Client: The surface this minibinder covers is an exposed strand and a largely nonpolar patch among neighbouring helices. The target is a UDP-glycosyltransferases domain-containing protein from Pentapetalae.

Target: MADREEQNHQHIVMLPFMAQGHLIPFLALANQIHRRFGFTITIATTPLNLHHLAAVVAKNPTPSSGIHLFELPLNTSDHGLPPNAENTESLPLNLVVNLFHSSTSLEPPFRALIQNITADQNGRPPLCIISDVFMGWANAVAESFGTVNVTFTTGGAYGTAAYVSLWQHLPHRRRTTDLCKPSINNNLL

Starting binder: MSSDSFEIVLTFSGKKPLIKFVLDLFVYIAKENGFDPDEKNDKYSARISFKDGKASLFYSAKK

Predicted complex (target, then binder):
Amino acid sequence: MADREEQNHQHIVMLPFMAQGHLIPFLALANQIHRRFGFTITIATTPLNLHHLAAVVAKNPTPSSGIHLFELPLNTSDHGLPPNAENTESLPLNLVVNLFHSSTSLEPPFRALIQNITADQNGRPPLCIISDVFMGWANAVAESFGTVNVTFTTGGAYGTAAYVSLWQHLPHRRRTTDLCKPSINNNLL
Amino acid sequence: MSSDSFEIVLTFSGKKPLIKFVLDLFVYIAKENGFDPDEKNDKYSARISFKDGKASLFYSAKK
Repeated sequence: MADREEQNHQHIVMLPFMAQGHLIPFLALANQIHRRFGFTITIATTPLNLHHLAAVVAKNPTPSSGIHLFELPLNTSDHGLPPNAENTESLPLNLVVNLFHSSTSLEPPFRALIQNITADQNGRPPLCIISDVFMGWANAVAESFGTVNVTFTTGGAYGTAAYVSLWQHLPHRRRTTDLCKPSINNNLL
Repeated sequence: MSSDSFEIVLTFSGKKPLIKFVLDLFVYIAKENGFDPDEKNDKYSARISFKDGKASLFYSAKK
């Protein structure tokens, strides 16, 4: 009884930026963490991006009951954004800055999410918050709750592809239960 | 391969013992995916650093 509750006390909260090139890799990382460690994962994003992620989760051949999607409301009209414009793929370049600035309105509901998780864990905050660098306020939230902020920053012409490769490489490999096995040759990558 | 330019930085901020635990979790996943930051290779550079109370895990393409 107590052992299962201790494993469920490890909760990670993810805060990807509103772009498919960031959302999909965060989900891949969530699946890796959940599969390997059994941790509960919450991915927090805006309504339309959450619908896109939910569709991807629904197609997962191995169901994951430990990965939760949490809605952070975004009022696009408050930020000079067209209706239903909640990711970079749906915006002309001159409005992408507005989407970046709109992220500040996500902080209050995100703090409420962390507070609720912390209360549910008897005052223990999530193990960490994993955020994109563009969510600049996330570090202050993590500090307020006494937890770790893990910030992802990518660069270079193929930075997003390399980021995805770190977390999605395993689909072509059988899992090993023997931790002493040597690493697979990286030169093929 | 089309991985000739990239940089990935993960920065871990928080209390030191918690940073170490979370960093080790990420390093474990990276090792399982073939991206051991401590092993030599000819495709990418990797580094773990500790600076100003933070940890960072870096990956970049070799030139």

How do they meet?

Consultant: The binder's first strand pairs with target N149 to G155, while its helix lies against target L127, F37 and R36. All structures and outcomes here are computed predictions, with no experimental check. Each variant is compared with the running best, initially the starting binder.

Client: What do F6L, I29T and Y59L do?

Consultant: They are predicted to diminish binding. In the binder's helix, I29 rests on target I33, F37 and W167, whereas the smaller, polar threonine only grazes the surface. On the binder's strands, position 6 loses target A162 and position 59 loses L166. Thinner nonpolar packing is a plausible cause.

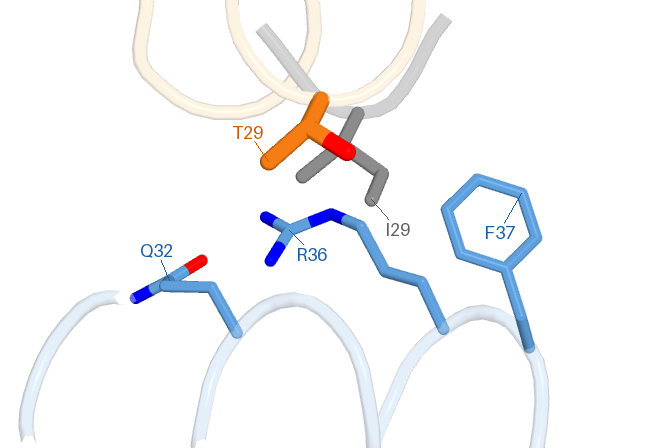
I29T near target Q32, R36 and F37, with the old binder overlaid on the new pose, the old side chain gray, the new orange and target residues blue. These views use one predicted model apiece and draw its polar contacts as dashes; the text follows the consensus of the predictions, so the two can differ.

Client: And the loop edits S5T and E39D?

Consultant: Predicted binding diminishes. Binder S5 makes backbone hydrogen bonds with target A157 and Y158, which T5 loses as the binder shifts. Position 39 has no lasting contact either way. The lost bonds may matter, but the edits aren't separated.

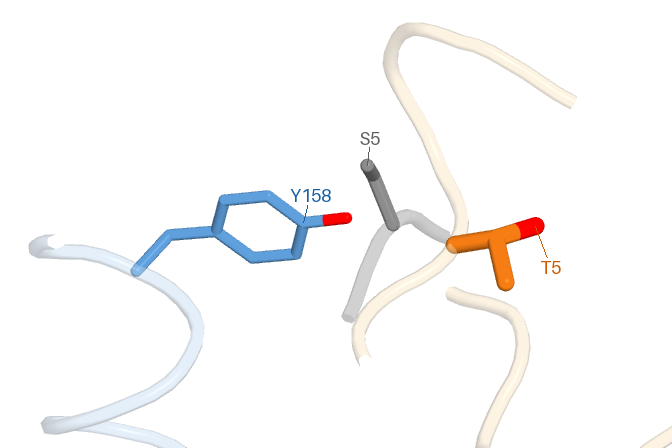
S5T near target Y158, with the old binder overlaid on the new pose.

Client: What about L10F with F21Y?

Consultant: This pair is predicted to boost binding and becomes the running best. On the pairing strand, F10 keeps leucine's contacts with target V150 and F152 and also reaches L29, so the larger ring may fill that nonpolar space better. Helix position 21 stays on target L127. Credit belongs to the pair, which gains despite losing S5's backbone bonds, so those appear dispensable.

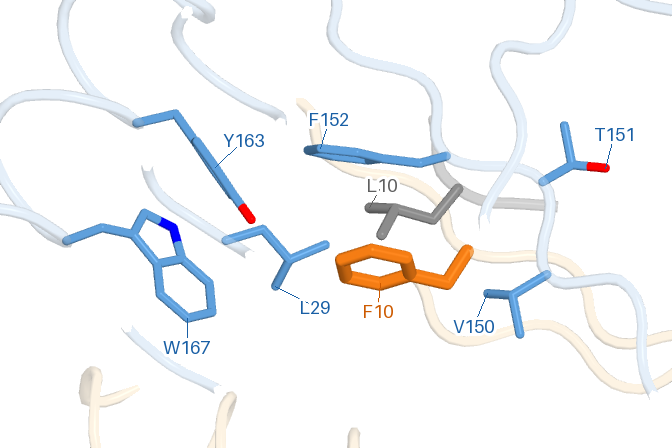
L10F among target L29, V150, F152 and Y163.

Client: How do Y28W and Y59W fare?

Consultant: They are predicted to diminish binding sharply. Helix residue Y28 lies against target R36 and F37; tryptophan keeps only F37, and binder N33 loses its hydrogen bond to R36. W59 packs more fully on target W167, but perhaps cannot offset the disruption around the arginine.

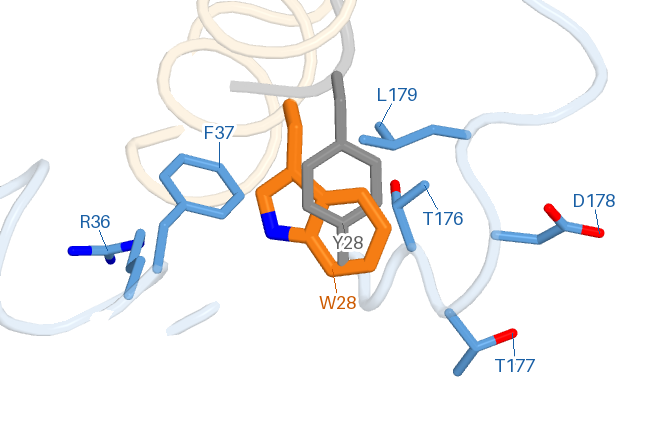
Y28W beside target R36 and F37.

Client: Suppose the edits are V22I, I29K and K62T.

Consultant: Expect greatly diminished binding, with no reliable placement of the binder. In the running best, V22 fits against target L127, C128 and V148, I29 sits on I33 and F37, and loop residue K62 has no stable contact. A charge on that greasy patch could be costly, as could crowding at 22.

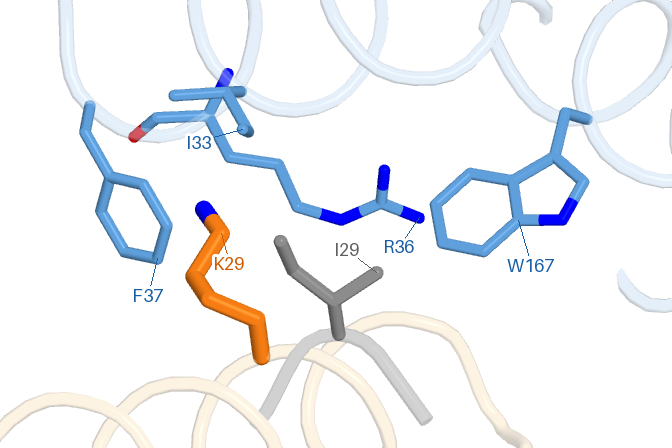
I29K overlaid on the earlier design's pose, near target I33, R36, F37 and W167.

Client: What happens with F6M and S13T?

Consultant: The prediction is diminished binding. M6 keeps phenylalanine's contacts with target G159 and A162 and adds L166, while strand position 13 keeps its backbone pairing with target N149. These contacts don't explain the decline.

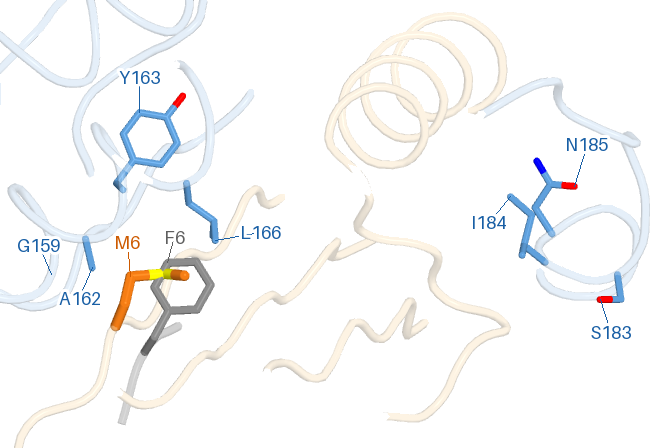
F6M near target G159, A162 and L166.

Client: And F6P, E32D and K62R?

Consultant: Predicted binding is essentially unchanged, so the running best stays. P6 trades target G159 and A162 for Y158, and neighbouring binder E7 loses its backbone bond to G155. In the helix, D32 preserves the salt bridge to target R36 and also touches R174. Position 62 remains unengaged. Gains and losses may cancel.

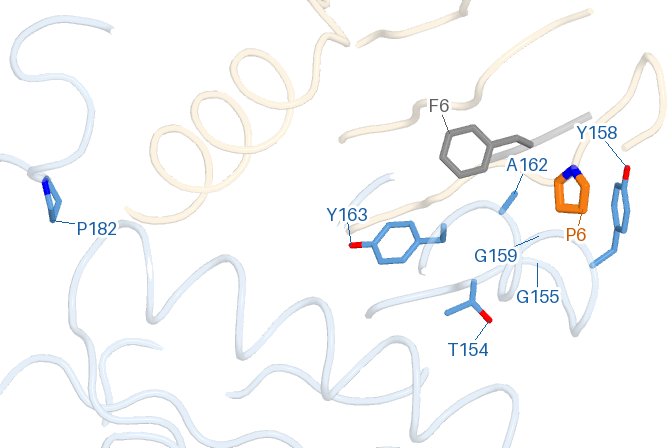
F6P near target G155, Y158, G159 and A162.

Client: What comes of I29G with E32Q?

Consultant: A large drop in binding is predicted. G29 only brushes target F37 and W167, where isoleucine packed on I33 and F37, and glycine generally destabilizes helices. Neutral Q32 still touches target R36 but forms no salt bridge. Either loss could be responsible.

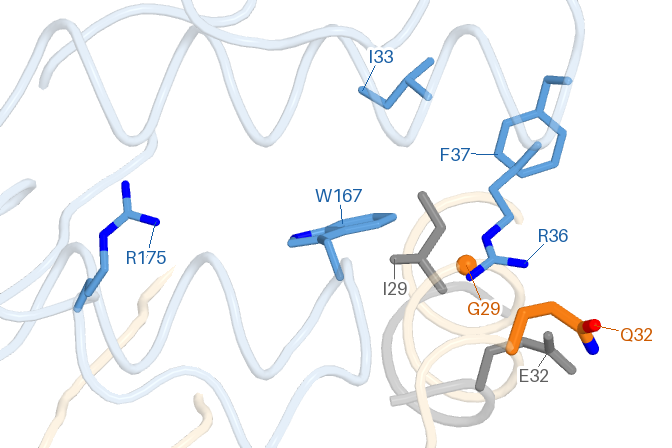
I29G and E32Q near target I33, R36, F37 and W167.

Client: How about I29V with Y59W?

Consultant: Together they are predicted to diminish binding. The shorter V29 leaves target I33 and F37 for Q32 and W167, and position 59 goes from skimming W167 to packing on L166. Binder F10 also loses target L29, and binder N33 its bond to R36. The new contacts seem a poor exchange.

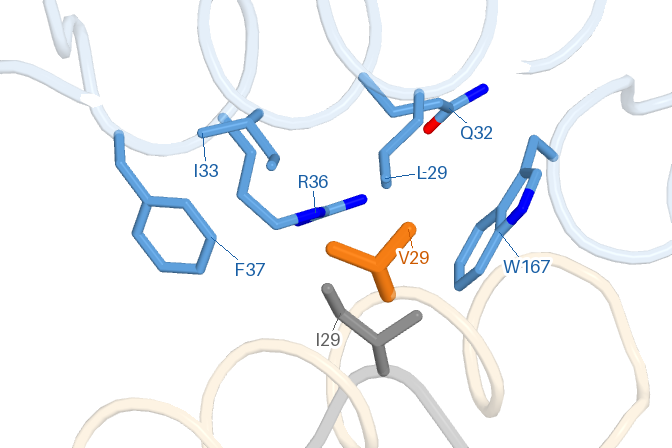
I29V among target Q32, I33, F37 and W167.

Client: What of E7R, N33F and S60D?

Consultant: Binding diminishes steeply in the prediction. F33, in the helix, touches target Q32 but cannot make asparagine's hydrogen bond to R36. R7 retains the backbone bond to target G155, and strand position 60 makes no consistent contact. The lost polar bond is a suspect, though the charge changes could contribute.

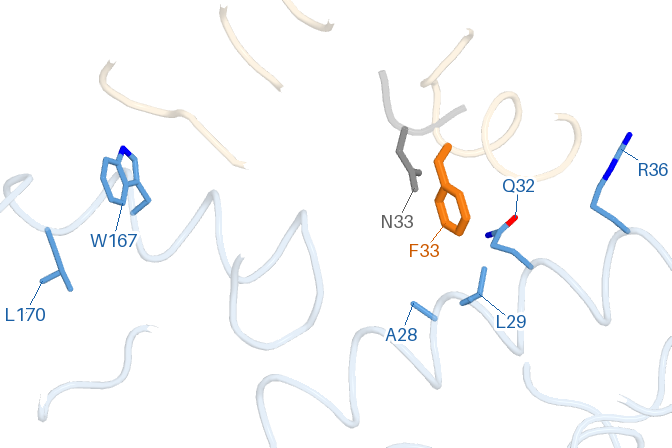
N33F near target Q32, R36 and L170.

Client: And V9T, T11I and E32D?

Consultant: These are predicted to boost binding, and all three carry forward into the running best. Strand positions 9 and 11 keep their backbone bonds to target T153 and T151, with branched side chains that still suit a strand. D32 holds the R36 salt bridge and adds a backbone hydrogen bond to target R173, while binder I29 gains contact with R36. That may help, but E32D also appeared in a neutral variant, so it cannot take sole credit.

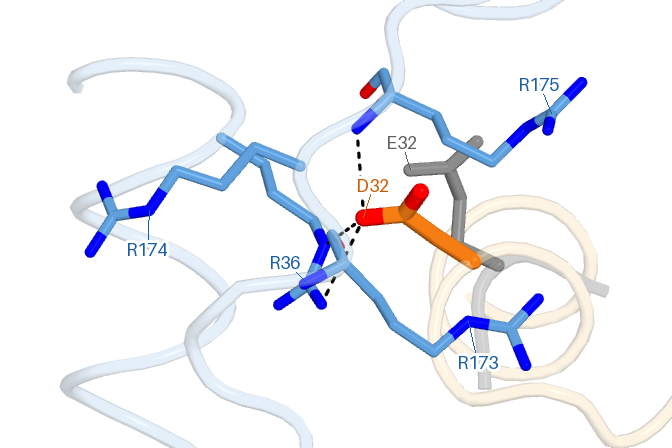
E32D beside target R36, R173 and R174.

Client: What do G14A and Y28F bring?

Consultant: Diminished binding, by prediction. Loop position 14 goes from grazing target T147 to packing on V148. F28 keeps R36 and F37 but loses tyrosine's contact with target C180. The missing hydroxyl or reduced loop flexibility might account for it.

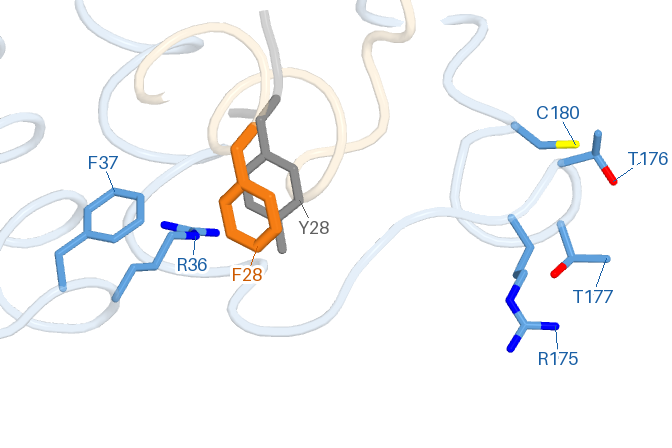
Y28F near target R36, F37 and C180.

Client: How does F6A with E7T compare?

Consultant: It leaves predicted binding about level and isn't kept. A6 retains target L166 and swaps Y163 for A162. T7 keeps the backbone pairing with target G155 and adds a side-chain hydrogen bond there. A ring at 6 seems optional, at least alongside T7.

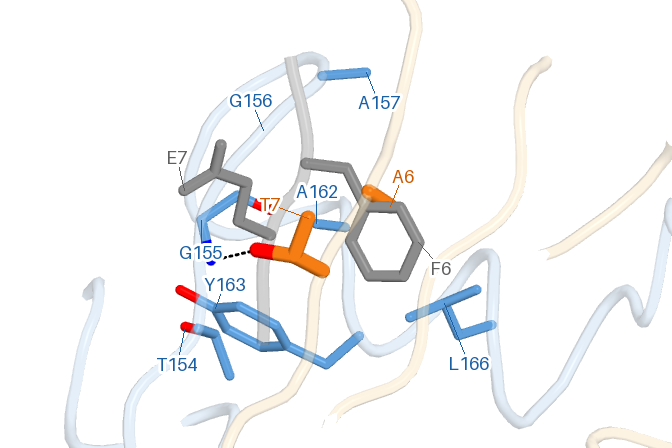
E7T and F6A near target G155, A162, Y163 and L166.

Client: And the loop edits S3P and F35Y?

Consultant: No appreciable change in binding is predicted, so the running best stands. P3 just reaches target A162, where serine had no stable contact. Y35 keeps target L166 and adds W167 and L170. Broader contact here brings no evident benefit.

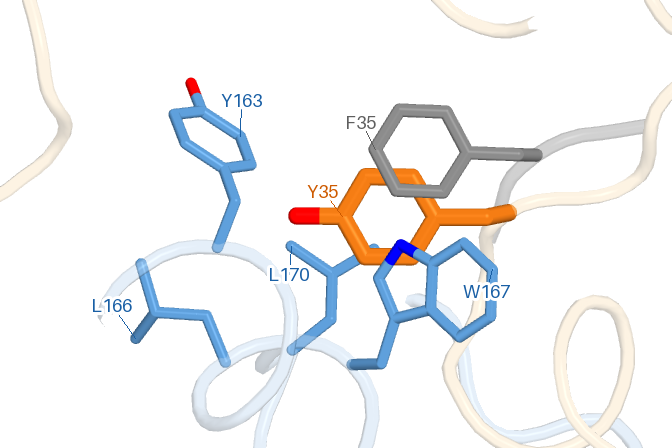
F35Y beside target L166, W167 and L170.

Client: What about F10R with Y28F?

Consultant: They are predicted to diminish binding severely, and the binder finds no dependable position. In the running best, F10 nestles among target L29, V150 and F152, and Y28 touches R36, F37 and C180. An earlier variant with Y28F still docked, so arginine's charge in the nonpolar pocket is the likelier cause.

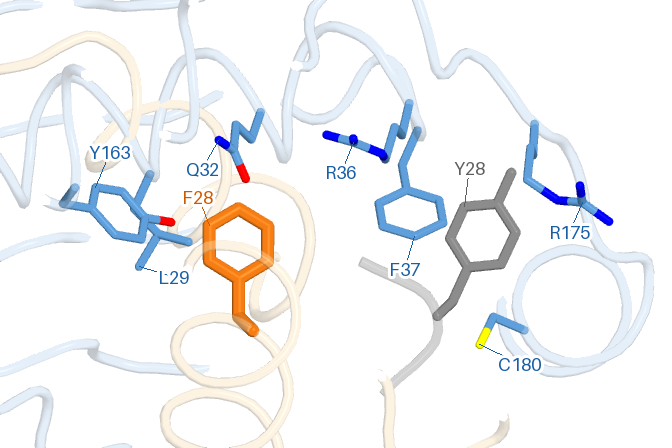
Y28F overlaid on the earlier design's pose, near target R36, F37 and C180.

Client: Which design comes out best overall?

Consultant: The one carrying V9T, L10F, T11I, F21Y and E32D. Its interface is confidently modelled, and its predicted binding is far stronger than the starting binder's.

Sequence: MSSDSFEITFIFSGKKPLIKYVLDLFVYIAKDNGFDPDEKNDKYSARISFKDGKASLFYSAKK

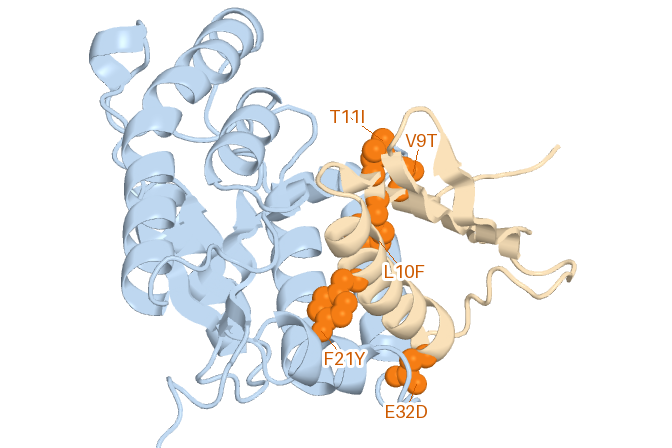
The whole final complex, with the target pale blue, the binder pale orange and side chains that differ from the start as orange spheres.

Client: So what does this target want from a binder?

Consultant: The predictions favor a strand whose backbone at binder positions 7, 9, 11 and 13 pairs with target G155, T153, T151 and N149. The intervening I8, F10 and F12 supply nonpolar packing, with the ring at 10 meeting target L29, V150 and F152.

On the binder's helix, they favor nonpolar side chains at 22, 25 and 26, tyrosine at 21 against target L127, and isoleucine at 29 against I33 and F37. Around target R36, they favor tyrosine at 28, an acid at 32 and hydrogen-bonding asparagine at 33. Binder positions 6 and 35 tolerate some change.

They disfavor charge at 10 or 29, smaller side chains at 29, other rings at 28, and losing the polar bonds to R36. Since edits always come in groups, each of these preferences is an inference.